Side-chain replacements in a nanobody against a four-helix bundle protein

The target was a four-helix bundle protein from a Deltaproteobacteria bacterium: MTALTRPALGGGGAASRAKELQVQNFQCYQLSIGAVRMVRPLIERIEVHDRDLGRQLRRCVSSVPLNVAEGSRSAGRNRQARYANAMGSARESTACLETAEALGYLGADELPVAVDRLDHIVAILFRLCR

The starting binder was a nanobody (VHH) of 121 residues: EVQLVESGGGVVQPGGSLRLSCAASGFDFGFYAMYWYRQAAGIERELIARISSDGTAKYVDSVKGRFTISRDNSENTMYLQMNSLRAEDTGLYYCAKIDFYEDGPGPEIIWGQGTLVTVSS

A model of the two together, with the target as the first chain:
């Protein structure tokens, strides 16, 4: 099974670092697509009660992989800005889910997996911005 | 191999305090949210607190204001400070993490072995 761990790379070089960043970005993109898949049925449940909240969640969760993809084509401050946007969208997605639970649209037992995935994505993006 | 080892349980009088620890190994602790669950006799395990990778904490209503979850990423350790303990807090306390398996049957919860907390006069 595929893990998020990376093989150790010998000493640092430009090619070695570039390869490591590419692998981490691909993993982050895959996780963010997985988050969209996890959140989709929750969006549908929320929209039964509150179309605006559901639309907001759909917008912010889908923004995560889009910004990760744009970051992979960017460098320097542009890359950092895209990854920061992805982090913000992931955190907003978590807030939408928690709001939906607080309003009674979702049960508390429906959130942990999706929220955990979004938190993990944020942790990876934070390290990619360093 | 992911391992979670709880410690710090014991016997305490109502109103007392305990501090639980969860030592984690086998994964990159700082990338993952961590959880405390508890289980009273004859009842399913219940989530009581969650701490995100960045240290943001969430609690169920029954422990809010009395329990504090925290983490030290440099020591790969999560904590639960329990104050104002009540008889209904008696039970086994477990730390937990969620594992993601992209090609497997989906996410699963990894549990520690638990530490017993008994609140009695």
């Amino acid at each position: 099974m595929t893990a998020l761990t990376r093989p150790a790379l010998g000493g640092g070089g430009a090619a070695s670092r570039a390869k490591e960043l590419q692998v981490q970005n691909f993993q982050c993109y895959q996780l963010s697509i997985g988050a969209v898949r996890m959140v989709r049925p929750l969006i549908e449940r929320i929209e039964v009660h509150d179309r605006d909240l559901g639309r907001q969640l759909r917008r912010c969760v889908s923004s995560v992989p889009l910004n990760v993809a744009e970051g992979s084509r960017s460098a320097g401050r542009n890359r950092q800005a895209r990854y920061a946007n992805a982090m913000g969208s992931a955190r907003e997605s978590t807030a939408c889910l928690e709001t939906a639970e607080a309003l009674g649209y979702l049960g508390a037992d429906e959130l942990p997996v999706a929220v955990d995935r979004l938190d993990h994505i944020v942790a990876i993006l934070f390290r990619l911005c360093r | 191999e992911v391992q979670l080892v709880e410690s710090g349980g014991g016997v305490v009088q109502p109103g007392g305090s305990l501090r639980l620890s969860c030592a984690a190994s086998g994964f990159d602790f700082g990338f993952y949210a961590m959880y405390w669950y508890r289980q009273a006799a004859g009842i399913e395990r219940e989530l009581i607190a969650r701490i995100s990778s960045d240290g943001t904490a969430k609690y169920v209503d029954s422990v809010k204001g009395r329990f504090t979850i925290s983490r030290d990423n440099s020591e790969n350790t999560m904590y639960l400070q329990m104050n104002s303990l009540r008889a209904e807090d008696t039970g086994l306390y477990y730390c937990a993490k969620i594992d993601f398996y992209e090609d497997g049957p989906g996410p699963e919860i990894i549990w520690g072995q638990g530490t017993l907390v008994t609140v009695s006069s």

The site centred on a helical stretch of the target from Pro112 to Arg127, where acidic Asp116 and Asp119 lay among Arg117, His120 and the nonpolar Val113, Ala123 and Ile124. Target Met38, Arg91 and Glu98 also belonged to this surface, which faced the nanobody's three binding loops, CDR1, CDR2 and CDR3. Residues are numbered sequentially along each chain, without an antibody numbering scheme. Every structure and outcome was computed, and nothing was measured in a laboratory.

With K58L in CDR2, the binder was predicted to rank far below the starting design. Binder Lys58 had formed a salt bridge with target Glu98, which an uncharged leucine cannot do. The variant could not be placed reliably on the target, so the lost charge pair was a plausible cause only by inference. Lys58 was kept.

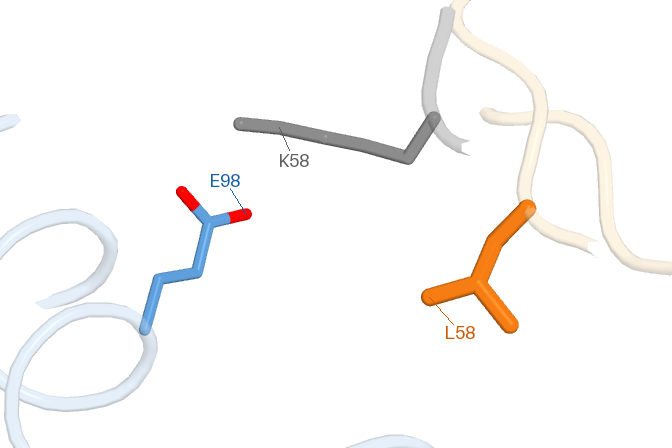
K58L is shown with target Glu98, with the old side chain in gray, the new one in orange and the target residue in blue. Only one of the repeated predictions is pictured each time, with dashes for its possible hydrogen bonds; the discussion ignores those that don't recur across predictions.

After A33K in CDR1, the predicted affinity was far lower than that of the starting design. Binder Ala33 had made a backbone hydrogen bond to target Asp119. A lysine might seem suited to this acidic neighbourhood, but the modelling gave no dependable arrangement of the complex, and the loss went unexplained. Alanine stayed.

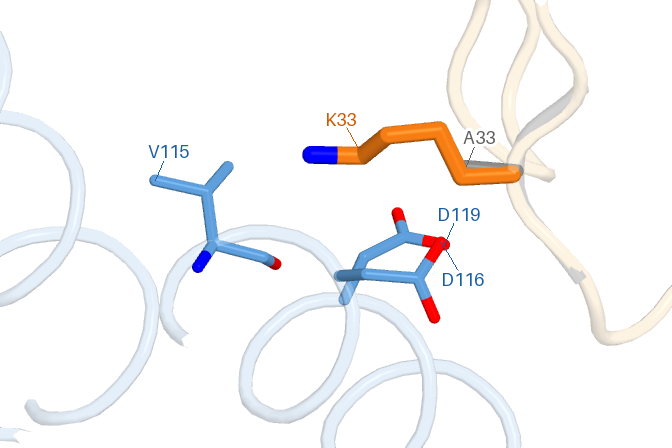
A33K is laid onto the earlier design's pose, beside target Val115, Asp116 and Asp119.

On this prediction, E102D in CDR3 made binding weaker, and the starting design remained ahead. Binder Glu102 had formed a salt bridge with target Arg117. Aspartate carries the same charge on a side chain one carbon shorter, so reach may have mattered, although the variant's position was too uncertain to confirm it.

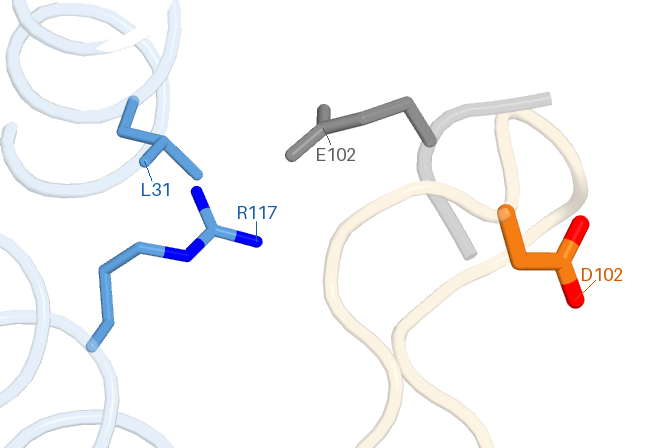
E102D is shown with target Leu31 and Arg117.

When R50D was made in CDR2, the binder was expected to bind far worse than the starting design. Binder Arg50 had only grazed target Val115, Asp116 and Asp119, and no trustworthy pose emerged for the variant. Reversing the charge beside two target aspartates probably turned attraction into repulsion, which can act without close contact. Arg50 was retained.

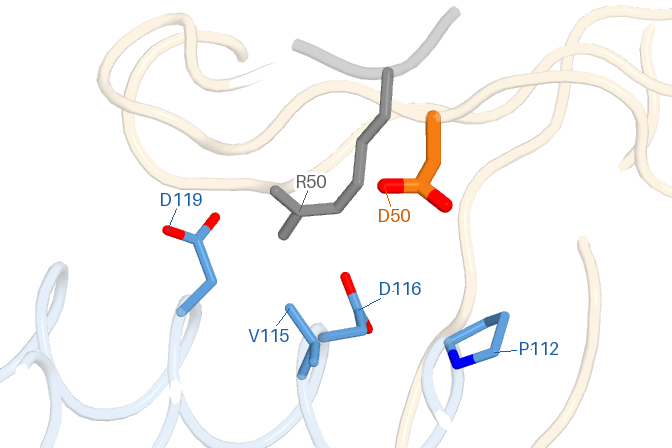
R50D is shown with target Pro112, Val115, Asp116 and Asp119.

Owing to F31L in CDR1, the modelled complex strengthened greatly. Binder Phe31 had made a backbone hydrogen bond to target His120 and rested against His120, Ala123, Ile124 and Arg127, and leucine did all the same things. The contacts therefore did not explain the gain, though a smaller, more flexible nonpolar side chain may have fitted the helix surface more comfortably. This variant became the best design so far.

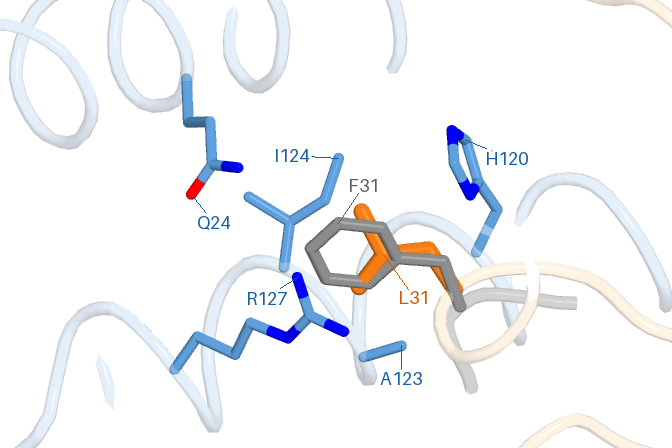
F31L is shown with target Gln24, His120, Ala123, Ile124 and Arg127.

In the Y32F variant, predicted recognition of the target was about equal to that of the best design so far. Tyrosine and phenylalanine at this CDR1 position both lay against target His120, suggesting that the ring supplied the contact and the hydroxyl added little. The replacement was not carried forward.

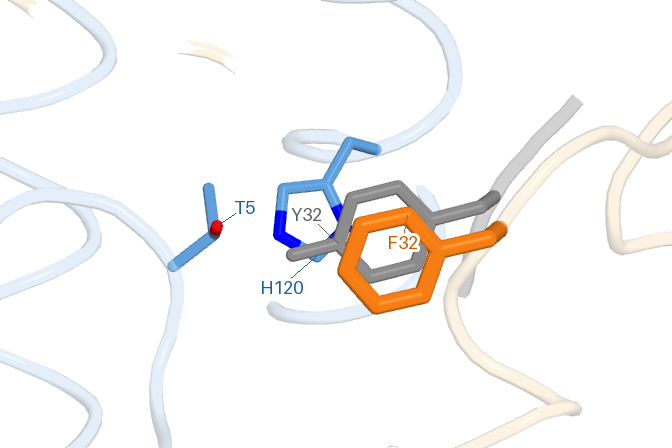
Y32F is shown with target Thr5 and His120.

With G30E, S53T and Y101D together, the binder was predicted to rank above the best design so far. In CDR1, Gly30 had scarcely reached target Ala123 and Arg127, whereas Glu30 lay along Arg127 and formed a salt bridge with it. In CDR2, Thr53 kept serine's hydrogen bonds to target Asp119 and, with its extra methyl group, added packing against Asp119 and Ala123. In CDR3, Tyr101 had hydrogen-bonded to target His120, while Asp101 found no lasting partner.

Elsewhere, binder Glu102 gained contact with target Leu31, and the binder's own Leu31 stopped packing against target His120. The new salt bridge and packing offered reasonable explanations, but no replacement could be credited alone. All three were carried forward with F31L.

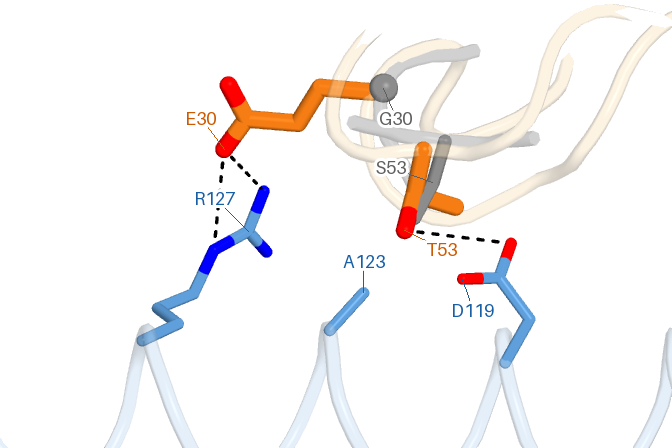
S53T and G30E are shown with target Asp119, Ala123 and Arg127.

After S52A in CDR2, the computed affinity was about the same as that of the best design so far. Both serine and alanine only brushed target Asp119, so the hydroxyl seemed dispensable. A salt bridge appeared between binder Arg50 and target Asp116 without evident benefit, and Ser52 was kept.

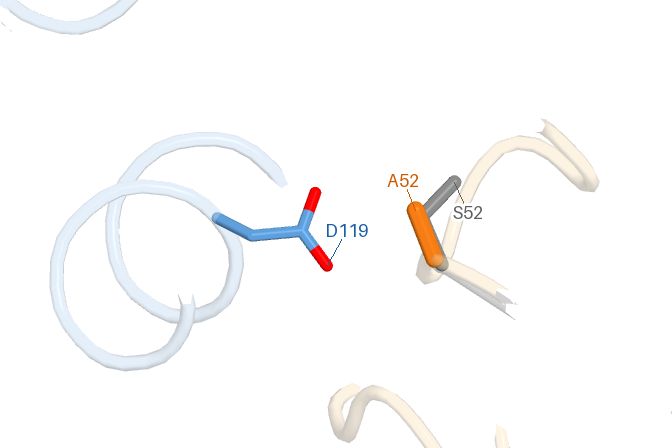
S52A is shown with target Asp119.

On this prediction, A33R made little difference to binding and was set aside. In the best design so far, binder Ala33 lay at the fringe of target Asp116 and Asp119, whereas arginine pressed against Asp116 and the binder shifted its pose. That shift may have accommodated the long side chain. Lysine had been tried in a different background, so the two results established no general rule about size or positive charge here.

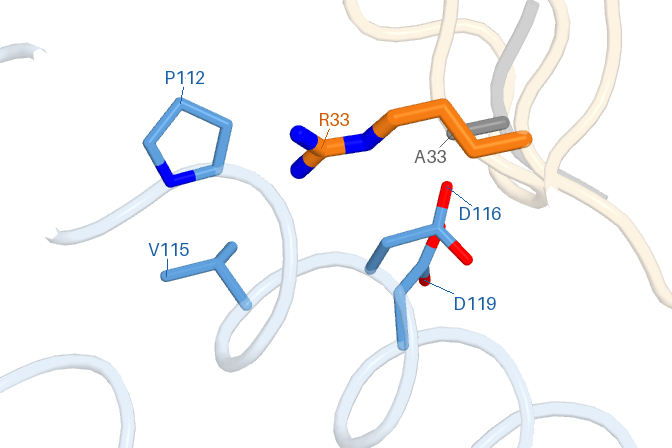
A33R is shown with target Pro112, Val115, Asp116 and Asp119.

When I98L was made in CDR3, the binder was expected to bind about equally well. Both isomers sat against target Val113 and Asp116, suggesting that the position tolerated either branching pattern. Binder Asp101 and Asp103 gained backbone hydrogen bonds to target Arg117 and Arg37, respectively, with no net advantage. The best design so far kept Ile98.

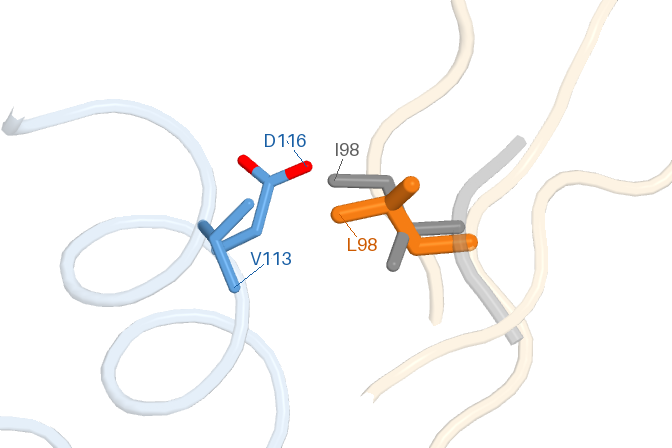
I98L is shown with target Val113 and Asp116.

Owing to T53N, the modelled complex weakened greatly. Binder Thr53 had hydrogen-bonded to target Asp119 through both backbone and side chain while touching Asp119 and Ala123. Asparagine made only a hydrogen bond to the Asp119 backbone. Binder Leu31 traded packing against target Ile124 for His120, binder Ile98 lost target Asp116, and binder Ala33 and Tyr35 picked up target Asp116 and Pro112, respectively. The longer amide apparently fitted poorly where a compact hydroxyl had served, and Thr53 stayed.

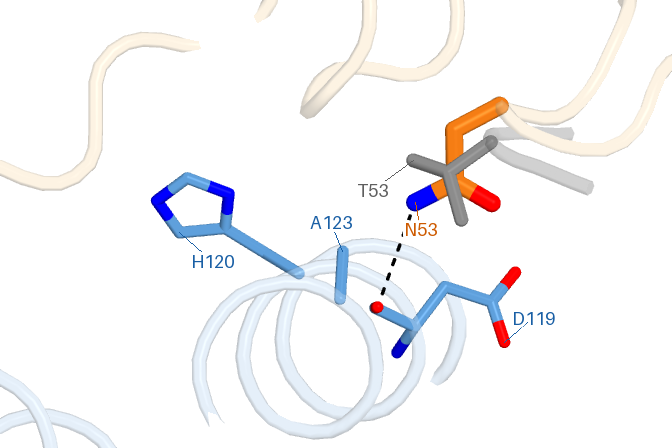
T53N is shown with target Asp119, His120 and Ala123.

In the T53V variant, predicted recognition was poorer than in the best design so far. Valine has nearly threonine's shape, with a methyl in place of the hydroxyl. It still touched target Asp119 but lost the hydrogen bonds and the Ala123 contact, which suggested that the hydroxyl mattered. Binder Leu31 again exchanged target Ile124 for His120, and a salt bridge from binder Arg50 to target Asp116 did not compensate. Threonine was retained.

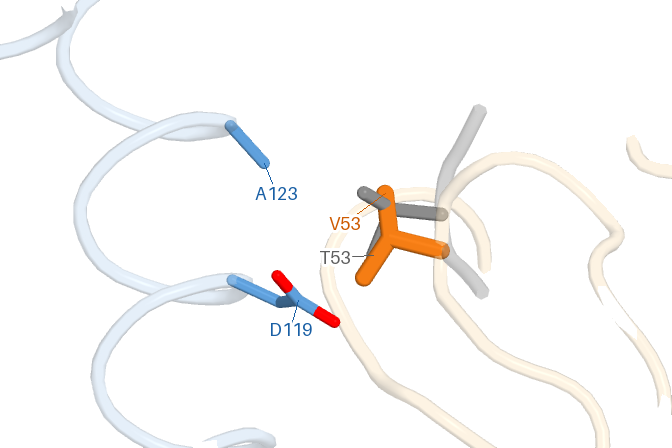
T53V is shown with target Asp119 and Ala123.

With Y32G, the binder was predicted to rank below the best design so far. Glycine lost the contact that binder Tyr32 had made with target His120. Binder Phe100 moved from target His120 to Met38, and binder Glu102 left target Leu31. New contacts from binder Glu30 to target Arg130 and binder Leu31 to target His120 did not make up the difference. Read alongside Y32F, this pointed to the value of an aromatic ring, and Tyr32 remained.

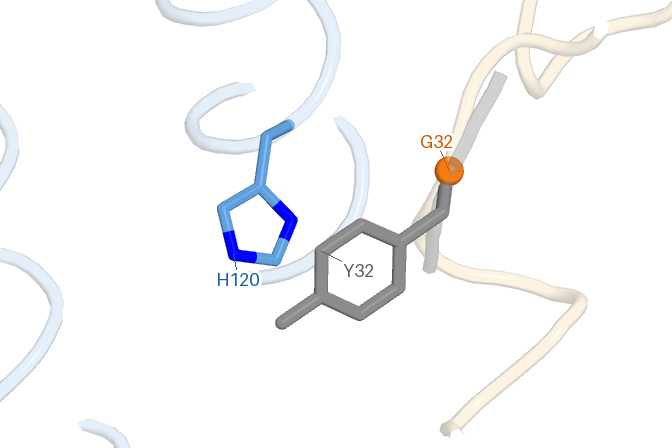
Y32G is shown with target His120.

After D28G in CDR1, the predicted affinity was lower. Binder Asp28 had formed a salt bridge with target Arg127, while glycine made no persistent contact. Binder Leu31 also lost its packing against Arg127 and binder Glu102 left target Leu31, although binder Arg50 paired with target Asp116. The aspartate probably helped hold CDR1 against Arg127, and it stayed in the best design so far.

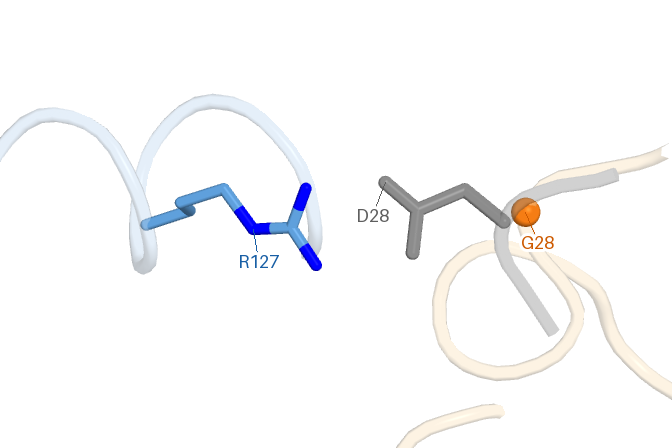
D28G is shown with target Arg127.

On this prediction, D99G in CDR3 made binding stronger. Neither residue had a stable contact with the target, so the effect appeared indirect. Binder Glu30 gained a salt bridge with target Arg130, and binder Phe100 settled against target Met38. Glycine may have let the loop adjust, or removed an unhelpful charge near an acidic surface. The same two contacts had appeared with Y32G, so they alone did not guarantee a gain. This variant became the best design so far.

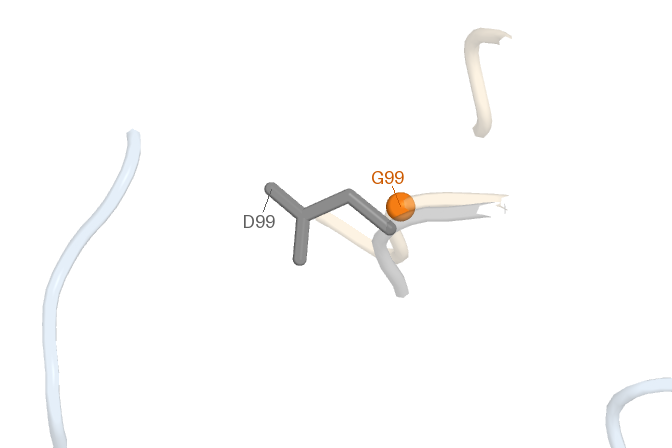
D99G is shown with no target residue close enough to be drawn.

When L31G, I98V and D101G were made together, the binder was expected to bind far worse than the best design so far. Binder Leu31 had made a backbone hydrogen bond to target His120 and covered Ala123, Ile124 and Arg127. Binder Ile98 had touched target Asp116, while binder Asp101 had no regular partner. No reliable pose was found for the variant. Lost nonpolar packing and looser loops were plausible causes, but the effect could not be assigned to one replacement, and none was kept.

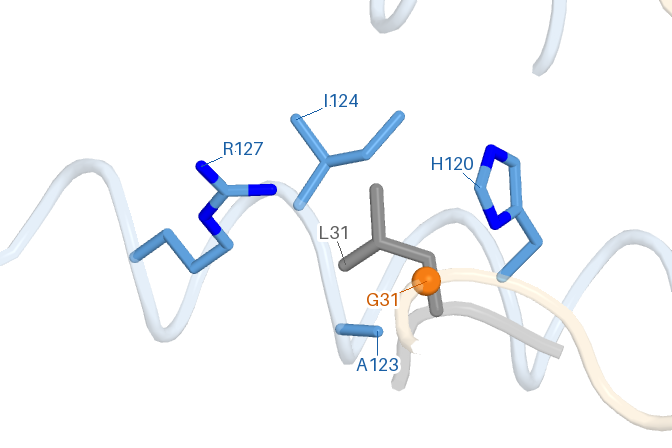
L31G is shown with target His120, Ala123, Ile124 and Arg127.

The best design overall carried G30E, F31L, S53T, D99G and Y101D. It was predicted to bind far better than the starting design, and its interface was modelled with confidence.

Its sequence was: EVQLVESGGGVVQPGGSLRLSCAASGFDFELYAMYWYRQAAGIERELIARISTDGTAKYVDSVKGRFTISRDNSENTMYLQMNSLRAEDTGLYYCAKIGFDEDGPGPEIIWGQGTLVTVSS

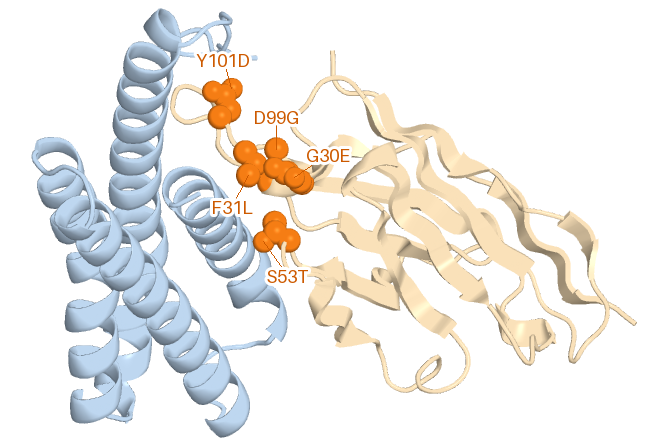
The whole final complex is shown with the target in pale blue, the binder in pale orange and the side chains that differ from the start as orange spheres.

Against this target, the predictions favored a CDR1 that combined acidic side chains with close packing. Binder Asp28 and Glu30 paired with target Arg127, and Glu30 also reached Arg130. Leucine was strongly preferred to phenylalanine at binder position 31, over target Ala123 and Ile124, while either tyrosine or phenylalanine served at position 32 against target His120.

In CDR2, they favored a small hydroxyl-bearing residue such as Thr53 facing target Asp119, Lys58 opposite target Glu98, and Arg50 near the target's aspartates. In CDR3, they favored isoleucine or leucine at 98, glycine over aspartate at 99, and the full length of Glu102 toward target Arg117. Binder Tyr35, Asp54, Phe100 and Pro107 also carried contacts, including those to target Asp116, Arg91, Met38 and Val113, respectively, but were never varied.

The predictions argued against removing the charge at binder position 28 or 58, reversing it at 50, shortening Glu102, placing asparagine or valine at 53, or stripping the ring from 32. They also disfavored trimming positions 31, 98 and 101 together.